Reading the interface between a minibinder and an Odoribacter cupin

The target is a Cupin 2 conserved barrel domain protein from Odoribacter: MKPENIFAQIAEAGEEEQFDLLFKSPNCRIDRIVSSGHSSPKGFWYDQENDEFILLIQGEATLEFEDRKVTLKKGDYLHIPKNCKHRLDSTSIEPVCVWLCVFDIE

The starting design is a 71-residue helical minibinder: NLREKFVIRFFKDLMAREFVRTPEDIEKYKEKARKFIKQLYEIYKDEKLLKKLEKVAEEMTEAKIEKLANQ

The two are predicted to dock like this:
Amino acid sequence: MKPENIFAQIAEAGEEEQFDLLFKSPNCRIDRIVSSGHSSPKGFWYDQENDEFILLIQGEATLEFEDRKVTLKKGDYLHIPKNCKHRLDSTSIEPVCVWLCVFDIE
Amino acid sequence: NLREKFVIRFFKDLMAREFVRTPEDIEKYKEKARKFIKQLYEIYKDEKLLKKLEKVAEEMTEAKIEKLANQ
Repeated sequence: MKPENIFAQIAEAGEEEQFDLLFKSPNCRIDRIVSSGHSSPKGFWYDQENDEFILLIQGEATLEFEDRKVTLKKGDYLHIPKNCKHRLDSTSIEPVCVWLCVFDIE
Repeated sequence: NLREKFVIRFFKDLMAREFVRTPEDIEKYKEKARKFIKQLYEIYKDEKLLKKLEKVAEEMTEAKIEKLANQ
């Protein structure tokens, strides 16, 4: 087995986020997400039935919840419980955001 | 138009990250697509956009089914 690097193969800013599967098992999925100025449309909410753990490895971002906004800086992590509505409010362009996301798969 | 392009790409990103491993996951995938499309319709009230999103969802679902069959 060879080590891989979470900063490898980051494309220059595109119109869409990059999504890469890092690890998958029957009960767990881990993705890398690269965002650069991306946001959810206003009024759109993610409403997931899986618990999610997010870690912002690089960049700066704001998530919106129904009752507040949360700013994340490099190294910040957050547990988003299942059925907790949220949206991506803003992501930095310079530097791009690099996320590690872990999903609990039943 | 630019709004339409943005929304379609956003929807594709949402559906690309959905986990599909079993035939039962296909039904959950379709349900999530319907929920996302409903939200986007409530935001934009655009029937043409709705029809395009439904077509994209159908195409992406077929791709997931084909990938599952080739495992």

Much of the site lies in the target's loops. One runs from Ser39 to Tyr46 and presents the rings of Pro41 and Phe44, while another carries the acidic Glu15, Glu16 and Glu17. Nearby strands contribute Phe19, Leu21, Lys24 and Arg29. Every structure and every effect on binding here is computed, a judgment drawn from a predicted interface rather than a measurement.

The first variant is F19L, in a binder loop where Phe19 rests against the target's Lys24, Arg29 and Ile105. In terms of predicted binding, it is on par with the starting design, so it is not kept. The leucine only grazes Arg29, which suggests that the ring's wider contacts add little in this setting.

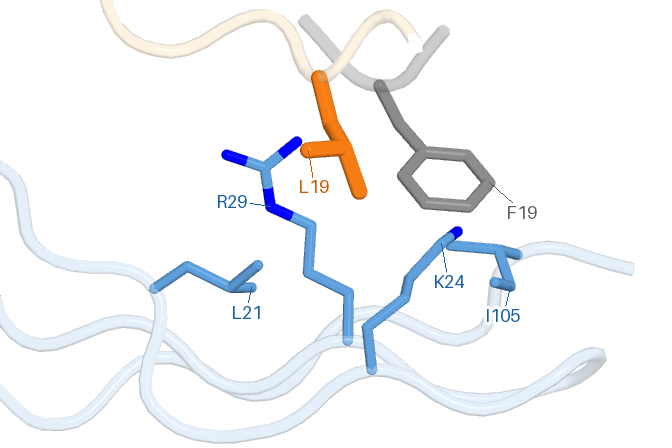
F19L, with the old side chain in gray, the new one in orange, and target residues Leu21, Lys24, Arg29 and Ile105 in blue. In every panel, a dashed line is a polar contact in that particular model; the text goes by what most predictions agree on, which may be fewer bonds.

F10K changes a helix 1 residue that lies against the target's Ser40, Pro41 and Phe44. Per the model, it probably impairs recognition of the target. No reliable pose emerges, plausibly because a flexible, charged chain cannot replace an aromatic ring on this largely nonpolar patch.

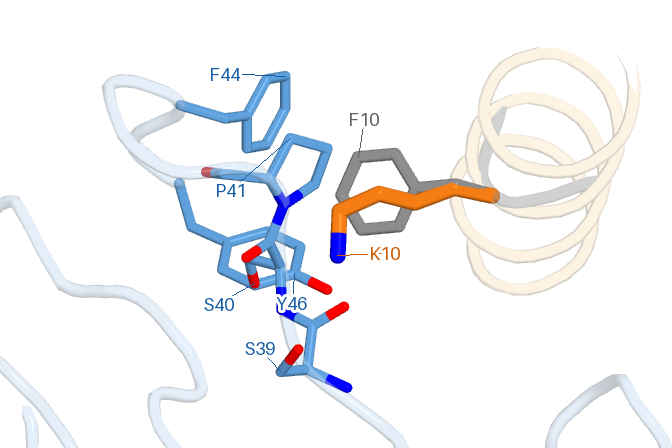
F10K laid onto the earlier design's pose, near target Ser40, Pro41 and Phe44.

R9P, also in helix 1, replaces an arginine that forms salt bridges with the target's Glu15 and Glu16. This mutant looks like a large improvement in the prediction and becomes the best design so far. Pro9 touches Glu15, and the binder's Lys12 takes over the salt bridge to Glu16. Proline usually strains a helix, so a local change of shape may help here, though the contacts alone don't explain so large a gain.

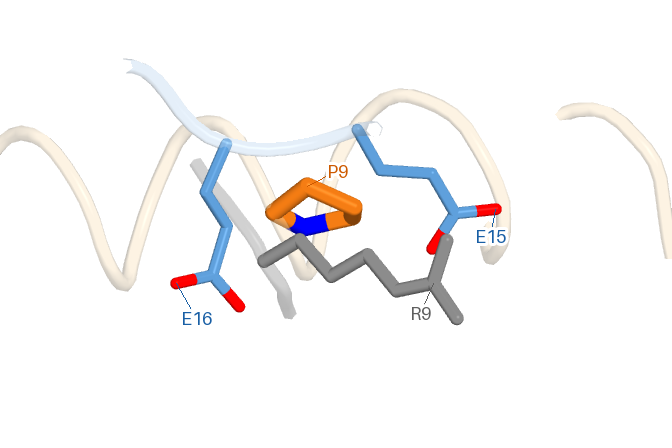
R9P beside target Glu15 and Glu16.

In helix 2, L40Y edits a leucine that touches the target's Phe44. It is predicted to render the binder far less potent at binding, and the complex can no longer be placed with confidence. Tyrosine may be too bulky for the space beside Phe44.

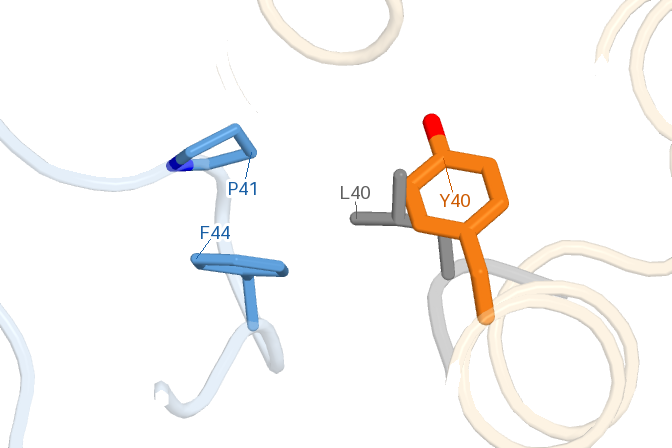
L40Y with target Pro41 and Phe44.

R21E reverses a charge in the binder's loop, where Arg21 currently touches the target's Pro26 and hydrogen-bonds to the backbone of Ser25. Computed affinity stands above that of the best design so far, and the edit is carried forward with R9P. Glu21 lies against the target's Lys24 and forms a salt bridge with Arg29. An acid likely suits these basic neighbors better than another positive charge does.

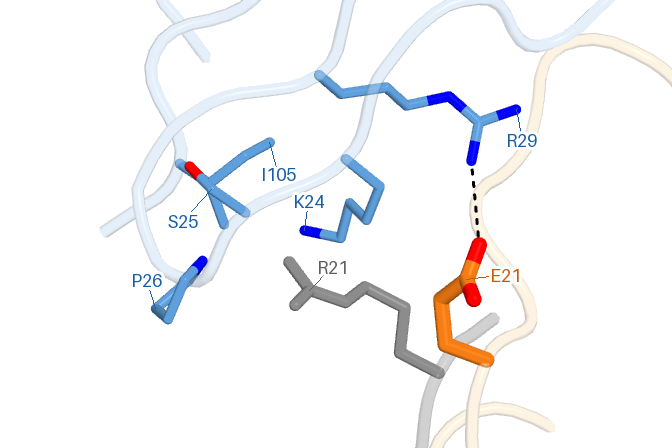
R21E among target Lys24, Ser25, Pro26 and Arg29.

F6N alters a helix 1 ring that now covers the target's Ser39 and Pro41. In modelled binding, the variant is inferior to the best design so far. Asn6 makes no lasting contact with the target, probably because it is too short and polar to cover the proline.

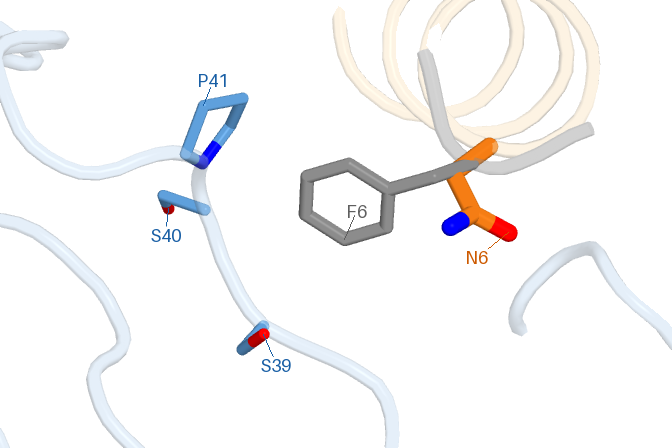
F6N near target Ser39, Ser40 and Pro41.

I43Y changes a helix 2 residue that sits against the target's Gly43 and Phe44. According to the model, it probably impairs recognition severely, and no dependable pose remains. Packing over a glycine brings a side chain close to the backbone, which may leave too little room for tyrosine.

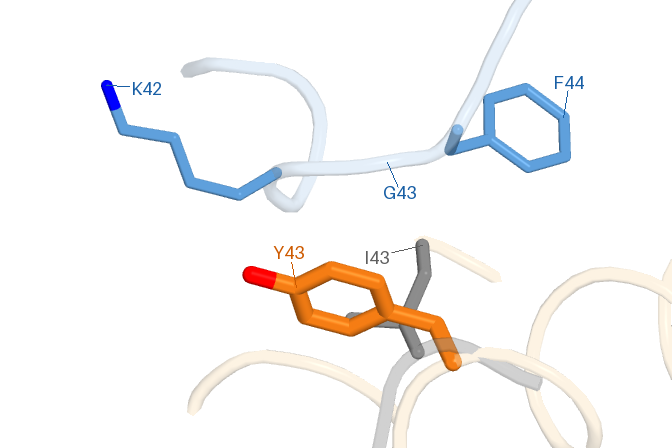
I43Y alongside target Lys42, Gly43 and Phe44.

One turn away, Q39Y replaces a glutamine that touches the target's Phe44 and hydrogen-bonds to the backbone of Trp45. The mutant looks like a step backward in the prediction. Tyr39 keeps those interactions and adds a hydrogen bond to the backbone of Gly43, but contacts shift elsewhere. The binder's Phe19 trades the target's Phe103 and Ile105 for Leu21, and the target's Arg29 gains a backbone hydrogen bond with binder Arg17 while losing its salt bridge to binder Glu21. The distant losses may outweigh the gains.

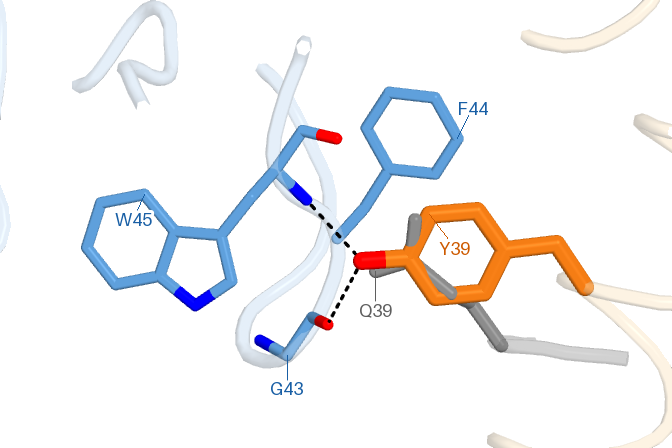
Q39Y with target Gly43, Phe44 and Trp45.

F10I puts a branched hydrocarbon in place of the binder ring that meets the target's Ser40, Pro41 and Phe44. The edit is expected to make binding far weaker, and it yields no trustworthy pose. Being hydrophobic is apparently not enough at this position.

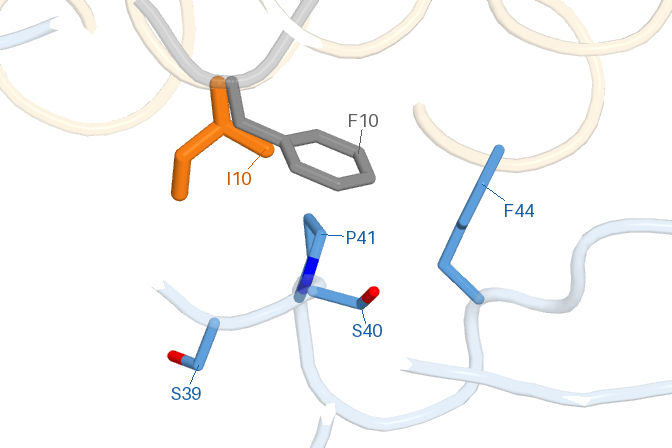
F10I facing target Ser39, Ser40, Pro41 and Phe44.

F10M tries a flexible, unbranched side chain against the same patch. Predicted affinity falls far below that of the best design so far, again without a settled pose. Taken with lysine and isoleucine, this suggests that the patch needs the broad, flat face of Phe10.

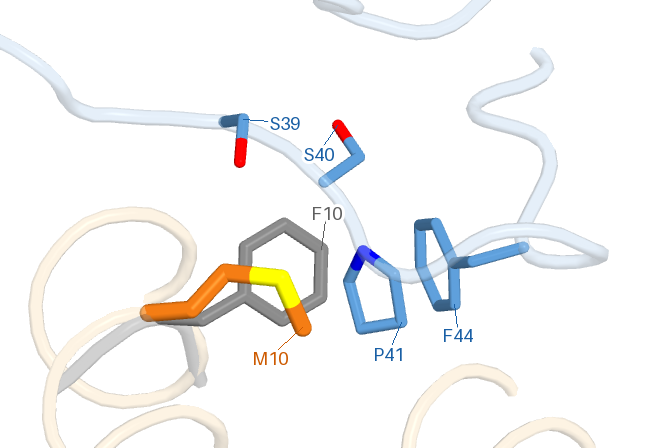
F10M laid onto the earlier design's pose, near target Ser40, Pro41 and Phe44.

F19L returns, now on the design carrying R9P and R21E, where the binder's Phe19 contacts the target's Arg29, Phe103 and Ile105. For predicted binding it is superior to the best design so far, and it is kept. Leu19 settles against the target's Leu21, Lys24 and Arg29, and binder Arg17 gains a backbone hydrogen bond to Arg29. Meanwhile, binder Lys12 loses its salt bridge to Glu16, and binder Asp13 and Ala16 leave the target's Phe19. The earlier edits may have positioned the loop so that leucine fits, though neither can be singled out.

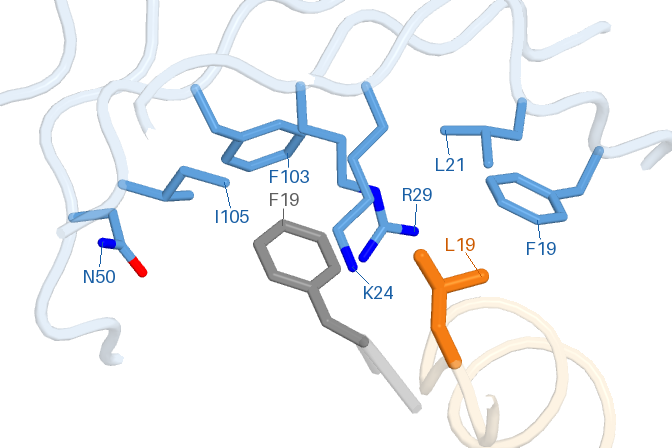
F19L with surrounding target residues, including Leu21, Lys24, Arg29, Phe103 and Ile105.

F36M swaps out a helix 2 ring that leans on the target's Phe44. Per the model, recognition probably suffers greatly. Met36 still reaches Phe44, and binder Pro9 picks up the target's Glu16. However, the binder's Phe6 parts from Ser39, its Lys12 parts from Glu16, and its Asp13 loses a hydrogen bond to the Glu17 backbone. Ring-to-ring packing may help hold the whole binder in position.

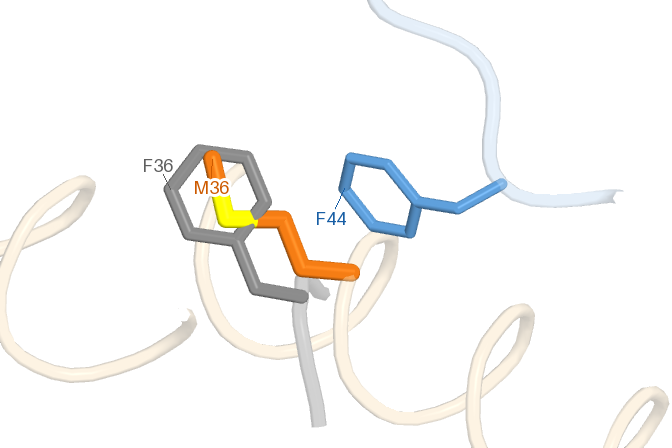
F36M next to target Phe44.

F36Y instead adds a hydroxyl to that ring beside the target's Phe44. Honestly, the prediction looks like a wash, and Phe36 stays. Tyr36 makes the same contact, which fits the idea that the aromatic ring is what counts.

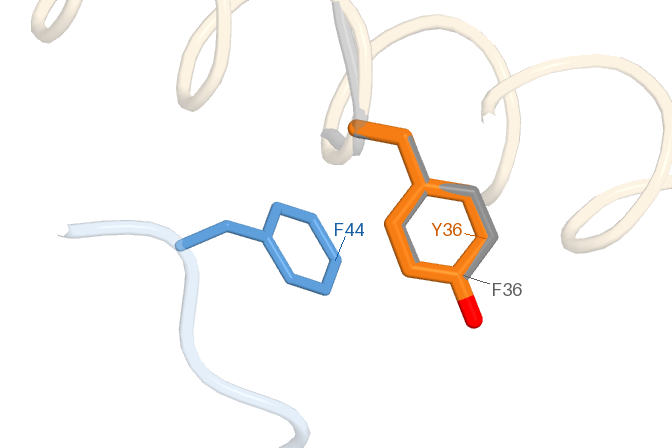
F36Y next to target Phe44.

D13N neutralizes a helix 1 aspartate that sits close to the like charges of the target's Glu16 and Glu17 and hydrogen-bonds to the Glu17 backbone. The edit is predicted to leave the binder less potent at binding. Asn13 keeps the hydrogen bond and touches the target's Glu16 and Phe19, which also gain contacts with binder Pro9 and Ala16, respectively. But the binder's Phe6, Lys12 and Tyr44 lose their respective holds on Ser39, Glu16 and Pro41. That shift may cost more than easing the repulsion saves.

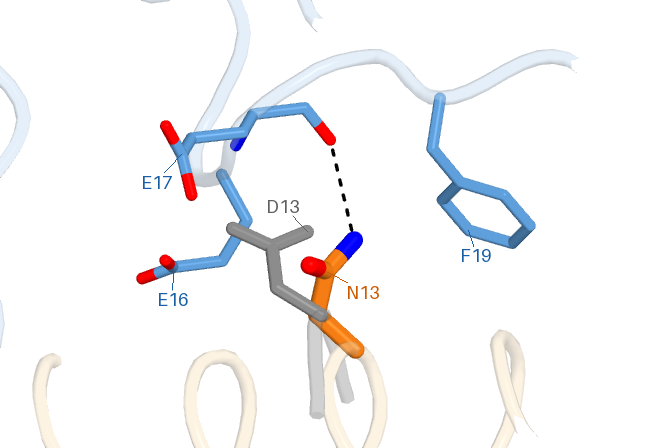
D13N among target Glu16, Glu17 and Phe19.

K64R changes a helix 3 lysine that has no consistent contact with the target. Computed affinity stands level with that of the best design so far, so the lysine remains. Arg64 also stays clear of the interface, which probably explains the result.

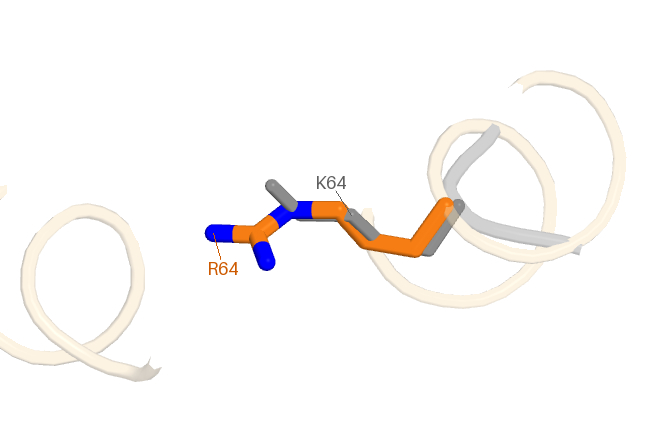
K64R, with no target residue close enough to be drawn.

L19A trims the loop leucine that contacts the target's Leu21, Lys24 and Arg29. In modelled binding, it is far inferior to the best design so far. Ala19 only brushes Arg29, and binder Arg17 loses its backbone hydrogen bond to that residue. A methyl group seems too small to anchor the loop.

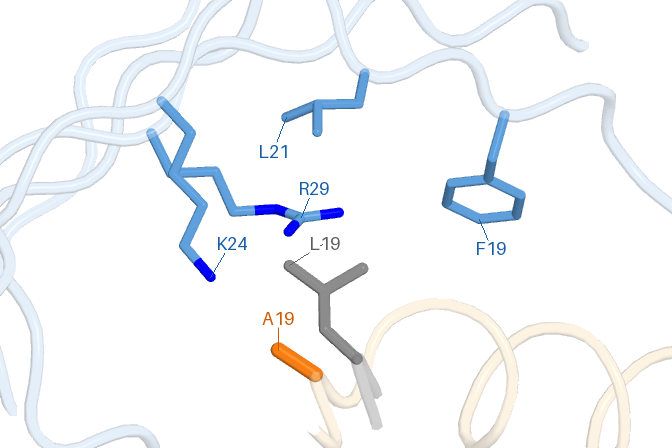
L19A near target Phe19, Leu21, Lys24 and Arg29.

The best design overall carries R9P, F19L and R21E, has a confidently modelled interface, and is predicted to bind far better than the start: NLREKFVIPFFKDLMARELVETPEDIEKYKEKARKFIKQLYEIYKDEKLLKKLEKVAEEMTEAKIEKLANQ

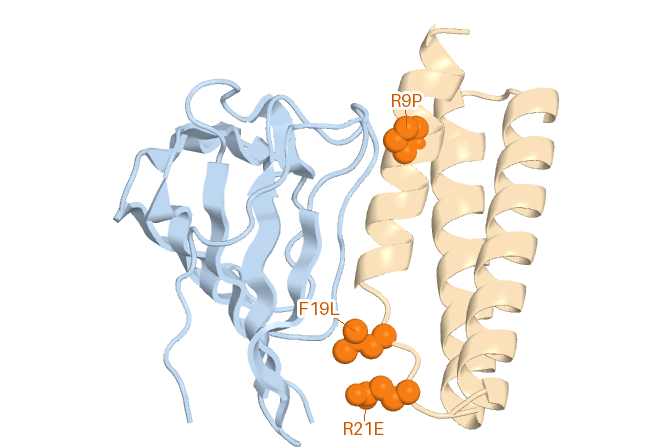
The final complex, with the target in pale blue, the binder in pale orange, and the side chains changed by R9P, F19L and R21E as orange spheres.

Above all, the predictions favor a closely fitted nonpolar cluster around the target's Pro41 and Phe44. On the binder, that means phenylalanine at 6 and 10, phenylalanine or tyrosine at 36, and the aliphatic Leu40 and Ile43, with Gln39 bonding to the target's backbone. They disfavor removing those rings or introducing tyrosine at 39, 40 or 43.

Along the target's acidic loop, the predictions prefer proline to arginine at binder position 9, and aspartate to asparagine at 13 despite the nearby negative charges. Facing the target's Lys24 and Arg29, they favor glutamate over arginine at binder position 21 and a sizable hydrophobic side chain at 19, where leucine does best alongside the other retained edits and alanine is the choice to avoid.